# Tuning a nanobody against a HEPN domain protein

The target is a HEPN domain-containing protein, or possibly one domain of it. The site combines a helical face, where hydrophobic side chains lie among charged ones, with an acidic loop and its flanking strands.

Target sequence: MLDEHISEVNAESELRRADHLFFVTLKYTRTCDVIKSIIRRLINAYDLAIIDALYCLKKKKKIKEIPLTPISRIESLRNSYKKIEMIDFINFYFLLRFIDKAEYTKREEFKRHVTLTVMQDDEAIEIDIDKIKEYFEKTKEFVDYVREKFK

The starting binder is a nanobody: QVQLVESGGGSVQAGGSLRLSCAASGSISSAYIMAWFRQAPGKGREGVAVILGGTILGDAVKGRFTISQDNAKNTLYLQMNSLKPEDTAMYYCAAVLFDDLGGRLLSASSYTYWGQGTQVTVSS

Modelled complex:
């Protein structure tokens, strides 16, 4: 009998892949490519959690359908769910997406202080191991929020 | 269509404070990046403040101005403290869809929608 969990892609599976990249891969391969891969998994987890929230709202007839693009899904979620803490979750999602789209520079690869740097105009966003751990925890916080508040 | 309406401008003495508001109407939502710009007579539009994850302030206003937003009301705010005569300008609210953002966040050319502006005048 096949294990149904083998073929599932969901917010938690993307978090587990991010966790593996952080605790296993990044420990042995300290590159900005690995840091970037973690960020992409966090964005995937966020996108899937947004879809989970919208599916719950659709079942409650708060929306008619789930939009096809990531940005239109954000619009739908904010229009149909007005809790103040959602503002911070959405702002962090946009930060992750900005970092993923942006050109970056690399510093101290293959060392414990490996750093991916992205510029927001003249302001540097420096993503080292501590920062990527912070981003993982914030993403998990959103996934857990959706699981708790959208049943 | 997206419409942006600024309010809260006026005259104030140097050292004073003002709070500007930008109300968005129509379909604008949290999917837009919103920013404040200003234009003094005879000058180009200067980036003042934007929110994207964190805040970015223009060098001339760092430490004195604060940007915030209320997504439930589709409203962007600019708190302006310790005002100087050099802050005298028409202040504009601007917006762009996140997917359409292709340039610097404090560059006027990055933004698609603009309000009509609100005048701020700071006297000595």
């Amino acid at each position: 009998m096949l294990d149904e969990h083998i073929s599932e892609v969901n917010a938690e599976s993307e978090l587990r892949r991010a966790d593996h990249l952080f605790f296993v891969t990044l420990k042995y391969t300290r590159t900005c490519d690995v840091i970037k891969s973690i960020i992409r998994r966090l964005i995937n987890a966020y996108d899937l959690a947004i879809i989970d929230a919208l599916y719950c709202l659709k079942k409650k007839k708060k929306i008619k359908e789930i939009p096809l693009t990531p940005i239109s899904r954000i619009e739908s979620l904010r229009n149909s769910y007005k809790k103040i803490e959602m503002i911070d979750f959405i702002n962090f999602y946009f930060l992750l997406r900005f970092i993923d789209k942006a050109e970056y520079t690399k510093r101290e690869e293959f060392k414990r202080h490996v750093t991916l740097t992205v510029m927001q105009d003249d302001e540097a966003i420096e993503i080292d191991i501590d920062k990527i751990k912070e981003y993982f925890e914030k993403t998990k916080e959103f996934v857990d929020y959706v699981r708790e508040k959208f049943k | 269509q997206v419409q942006l309406v600024e309010s809260g401008g006026g005259s104030v003495q140097a050292g004073g404070s003002l709070r500007l508001s930008c109300a968005a109407s129509g379909s604008i939502s949290s999917a837009y990046i919103m920013a404040w710009f200003r234009q003094a007579p005879g000058k180009g539009r200067e980036g003042v403040a934007v929110i994207l994850g964190g805040t970015i302030l223009g060098d001339a206003v760092k430490g004195r101005f604060t940007i915030s937003q209320d997504n439930a009301k589709n409203t962007l705010y600019l708190q302006m403290n310790s005002l100087k005569p050099e802050d005298t300008a028409m202040y504009y609210c601007a917006a762009v869809l996140f997917d359409d953002l292709g340039g610097r966040l404090l560059s006027a050319s990055s933004y698609t929608y603009w309000g009509q502006g609100t005048q701020v005048t700071v006297s000595s």

Numbering is sequential along each chain, not an antibody scheme. All structures and binding effects here are inferred by computation, not observed. Each design is compared with its parent, the best design so far.

## 1. A31I

With A31I, binding is expected to decrease relative to the parent. This CDR1 alanine rests against target E75, and the variant has no reliable pose. A branched side chain may not fit there.

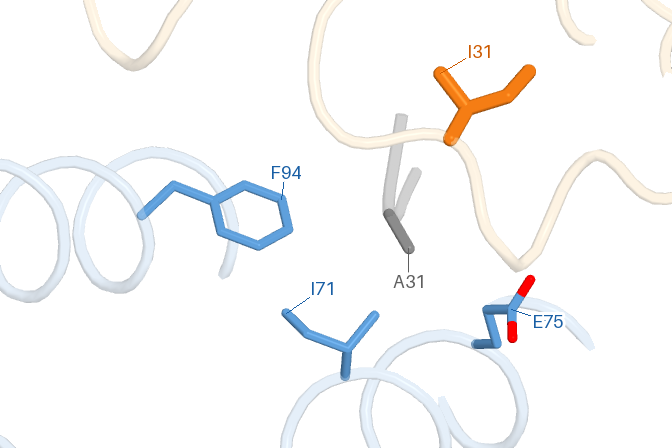
A31I overlaid on the parent's pose near target I71, E75 and F94, with the old side chain gray, the new one orange and the target's residues blue. Only one of the repeated predictions is pictured each time, with dashes for its possible hydrogen bonds; some don't hold up in repeat predictions, and the text doesn't count them.

## 2. G53P and R104M

Bottom line on G53P with R104M: much poorer predicted binding. In CDR2, G53 grazes target N91 and L95, while CDR3's R104 lies against target D121 and forms a salt bridge with D122. Proline restricts the backbone and methionine removes the charge, so either could explain why no clear pose emerges.

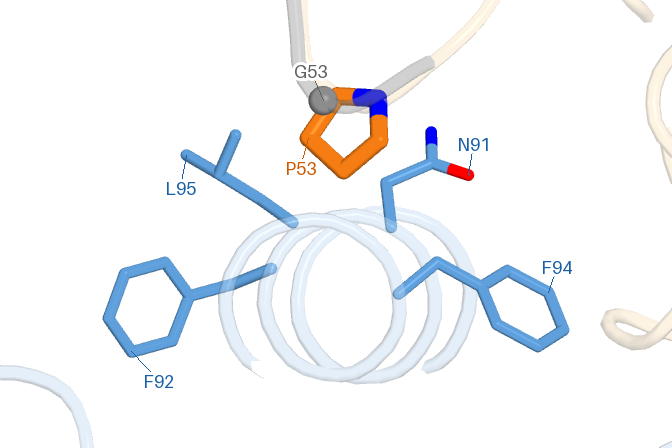
G53P overlaid on the parent's pose, with target N91, F92, F94 and L95.

## 3. S27L and F98Y

One would expect the S27L and F98Y variant to bind more weakly than the parent. Binder S27 has no lasting contact, but binder F98 nestles among the target's I71, F94, R97, F98 and K101. The new pose is uncertain. Tyrosine's hydroxyl may be awkward to bury here, though S27L could also contribute.

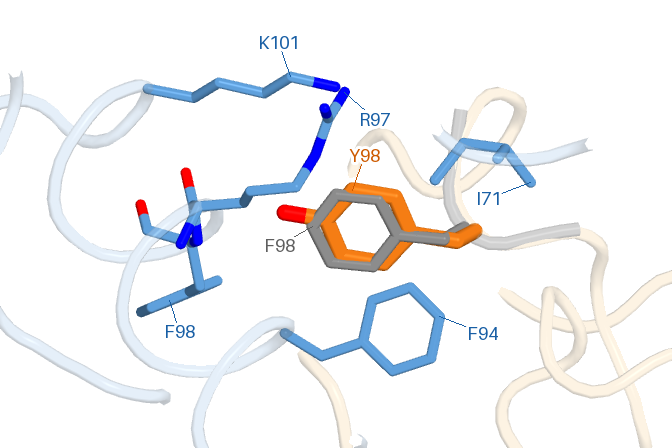
The binder's F98Y among target I71, F94, R97, F98 and K101.

## 4. L105V

The L105V variant is modelled to engage the target less strongly than the parent. CDR3's L105 leans on target Q120, and its backbone hydrogen-bonds to D121. The variant does not settle into place, perhaps because the shorter, beta-branched valine supports this stretch poorly.

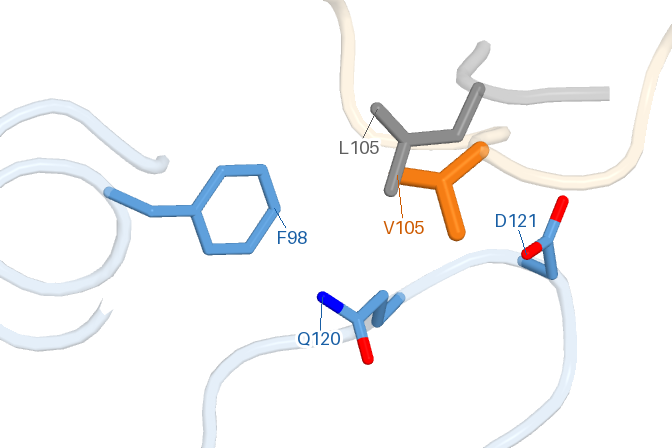
L105V beside target F98, Q120 and D121.

## 5. S29K and I56L

With S29K and I56L, binding is expected to increase. CDR1's S29 touches and hydrogen-bonds to target E75, whereas K29 finds no consistent partner. In CDR2, position 56 moves from target Q120 to D121 and E123. That repacking may help, as may extra positive charge near an acidic site, but the effects cannot be separated. This design becomes the parent.

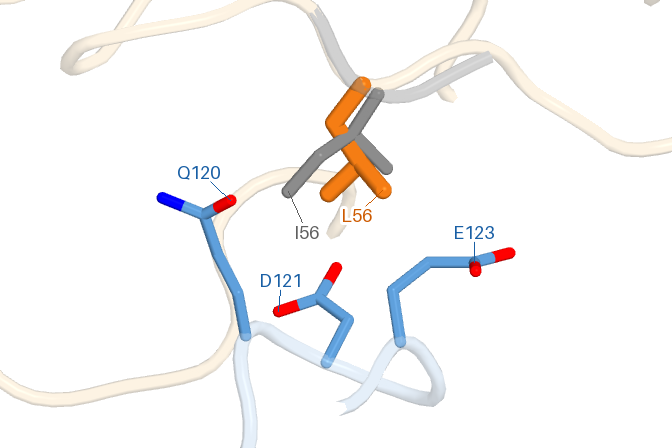
I56L with target Q120, D121 and E123.

## 6. L97V and L105F

Bottom line on L97V with L105F: predicted binding falls sharply. In CDR3, L97 only brushes target I71 and E75, while L105 holds Q120 and D121 as before. No dependable pose results. Phenylalanine may be the wrong shape at 105, but L97V could share the blame.

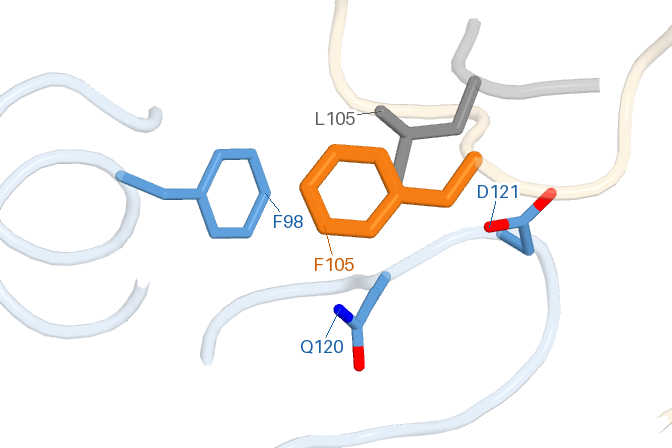
L105F near target F98, Q120 and D121.

## 7. A31I

One would expect A31I, now on the parent carrying K29 and L56, to bind far more weakly. The alanine here sits against both target I71 and E75, and isoleucine again leaves the placement unresolved. The repeat suggests a tight space.

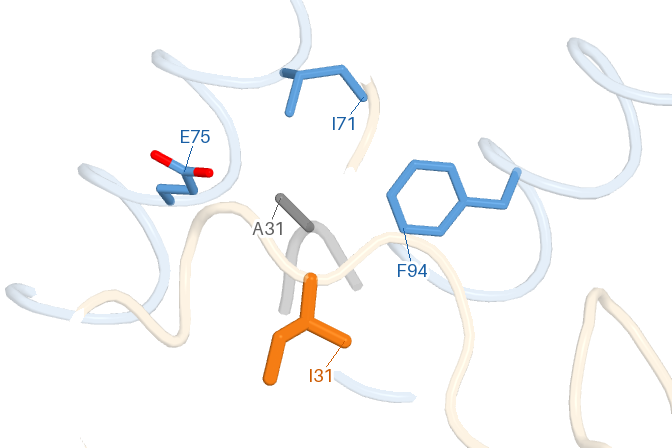
A31I overlaid on the parent's pose, with target I71, E75 and F94.

## 8. R104G

The R104G variant is predicted to engage the target much less strongly. Glycine can reproduce neither the arginine's packing against target D121 nor its salt bridge to D122, and no convincing pose remains. This lone change suggests the arginine matters, although glycine may also loosen CDR3.

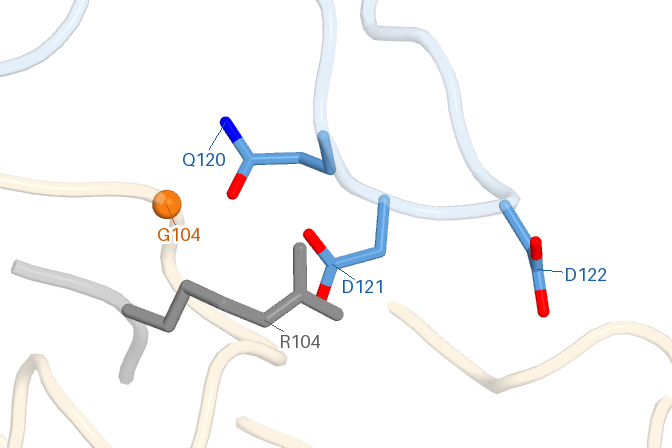
R104G beside target Q120, D121 and D122.

## 9. I28Y and A31N

With I28Y and A31N, binding is expected to drop steeply. Binder I28 rests on target E75, and A31 on I71 and E75. Both replacements are larger and more polar, and the pose becomes uncertain. Crowding of CDR1 against the helix is plausible, from either change or both.

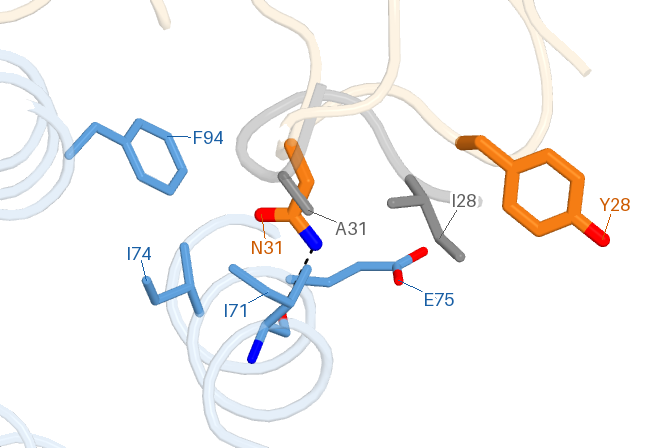
A31N and I28Y near target I71, I74, E75 and F94.

## 10. R104V

Bottom line on R104V: far poorer predicted binding. Valine offers no charge to target D122 and little reach toward D121, and the variant cannot be placed reliably. Methionine, glycine and valine all lack arginine's positive charge, the likeliest common thread.

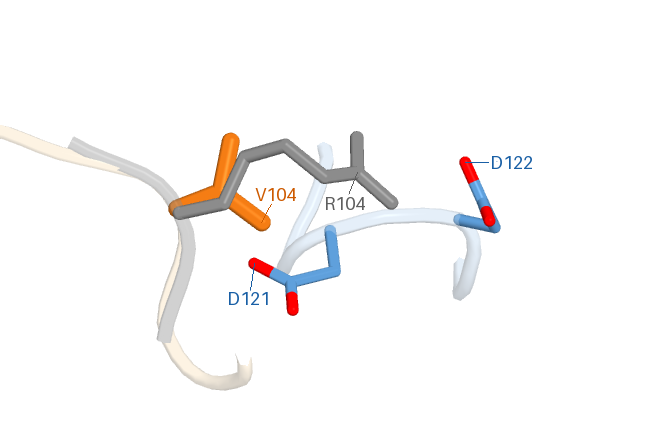
R104V overlaid on the parent's pose, next to target D121 and D122.

## 11. L56I and L97R

One would expect the L56I and L97R variant to bind more tightly than the parent. Where binder L97 only skimmed target I71 and E75, arginine forms a salt bridge with E75. Position 56, isoleucine once more, trades target D121 for I125 and keeps E123.

The pose shifts too. Binder I33 gains packing on target F94, and L52 on L95, while binder D59 comes near the like-charged D122. Binder S30 and N71 lose touch with target R78, and L52 loses its backbone hydrogen bond to Q120. The salt bridge is an appealing explanation, but it is not tested alone. Both changes carry forward.

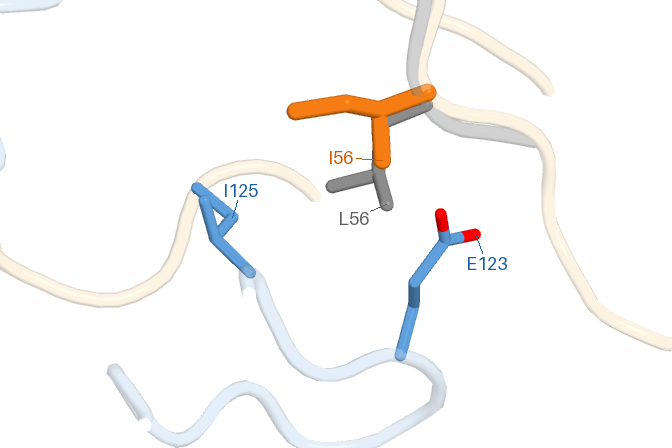
L56I with target E123 and I125, the old binder overlaid on the new pose.

## 12. I33F

The I33F variant is modelled to engage the target far less strongly. CDR1's I33 packs against target F94, and with phenylalanine no trustworthy pose appears. Although two aromatic rings can pack well, this gap may be too narrow for another.

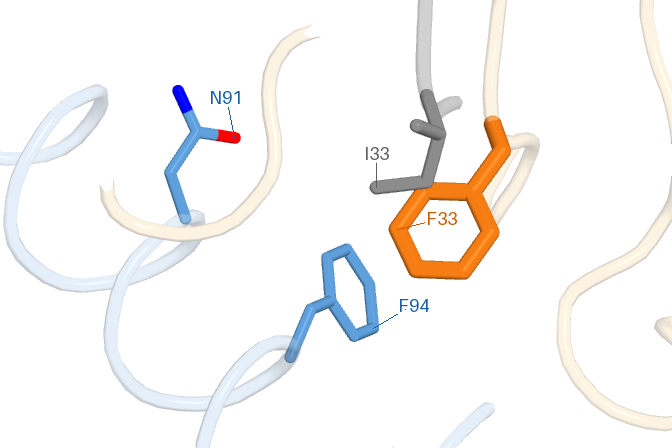
I33F beside target N91 and F94.

## 13. I51L

With I51L, binding is expected to increase. CDR2's I51 has only a glancing contact with target N91, whereas L51 hydrogen-bonds to it through the backbone. Leucine's side chain cannot form such a bond, so it probably acts indirectly, letting the backbone settle better. This design becomes the parent.

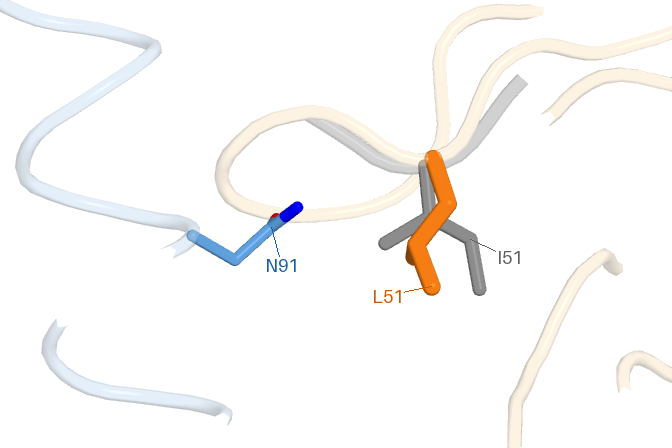
I51L next to target N91.

## 14. L105W

Bottom line on L105W: much weaker predicted binding. Binder L105 now packs against target F98 and Q120, with a backbone hydrogen bond to Q120. Tryptophan yields no stable placement. Smaller and larger replacements have both fared worse, suggesting that leucine's shape counts for more than hydrophobicity alone.

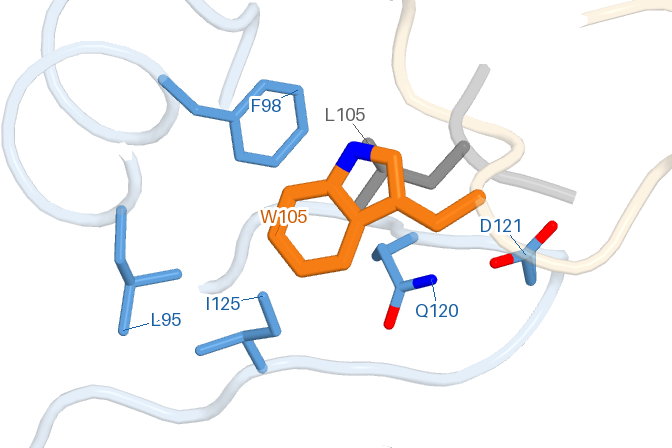
L105W among target L95, F98, Q120, D121 and I125.

## 15. S30E and L51V

One would expect the S30E and L51V variant to bind far more weakly. The parent's S30 lies against target E75 and R78, its L51 bonds to N91, and the variant's pose is unresolved. Glutamate could pair with R78 but be repelled by E75, while valine, beta-branched like isoleucine, might undo leucine's benefit. Either could be responsible.

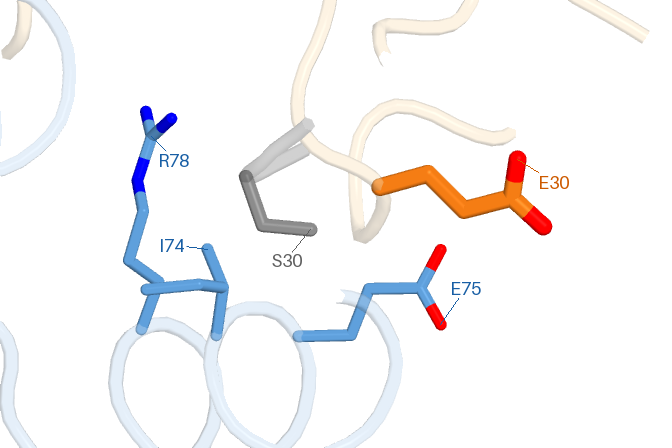
S30E overlaid on the parent's pose, with target I74, E75 and R78.

## What this target wants

The best overall is design 13, which has a confidently modelled interface and is predicted to bind far better than the start. It carries S29K, I51L and L97R, with position 56 back at isoleucine.

Final sequence: QVQLVESGGGSVQAGGSLRLSCAASGSIKSAYIMAWFRQAPGKGREGVAVLLGGTILGDAVKGRFTISQDNAKNTLYLQMNSLKPEDTAMYYCAAVRFDDLGGRLLSASSYTYWGQGTQVTVSS

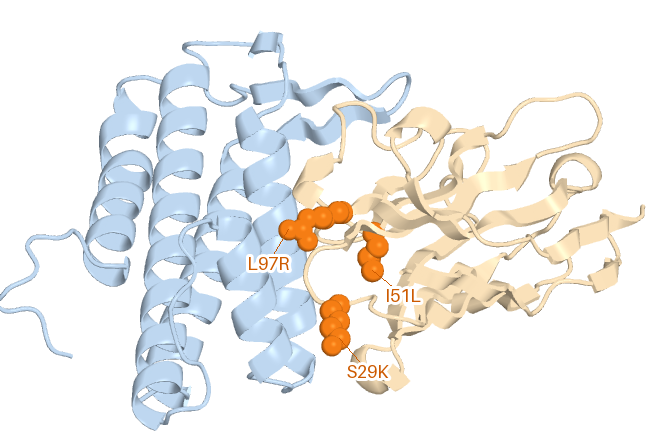
The final complex, with the target pale blue, the binder pale orange and side chains that differ from the start as orange spheres.

The predictions favor a hydrophobic center. Binder F98 packs against target I71, F94, R97 and F98, binder L52 covers target F94, L95 and F98, and binder A31 and I33 meet F94. Binder L105 fits against target F98 and Q120.

Around that center, they favor positive charges facing the target's acids: binder R97 with E75, R104 with D121 in the final pose, and framework K62 with E123. The binder's backbone adds hydrogen bonds, from L51 and G53 to target N91 and from G103 and L105 to Q120. Framework N71 hydrogen-bonds to target I84 and D88.

The predictions argue against extra bulk at binder positions 31 and 33, losing the charge at 104, and replacing leucine at 105. Tyrosine at 98, proline at 53, glutamate at 30 and valine at 51 also look risky, though each appears only alongside another change.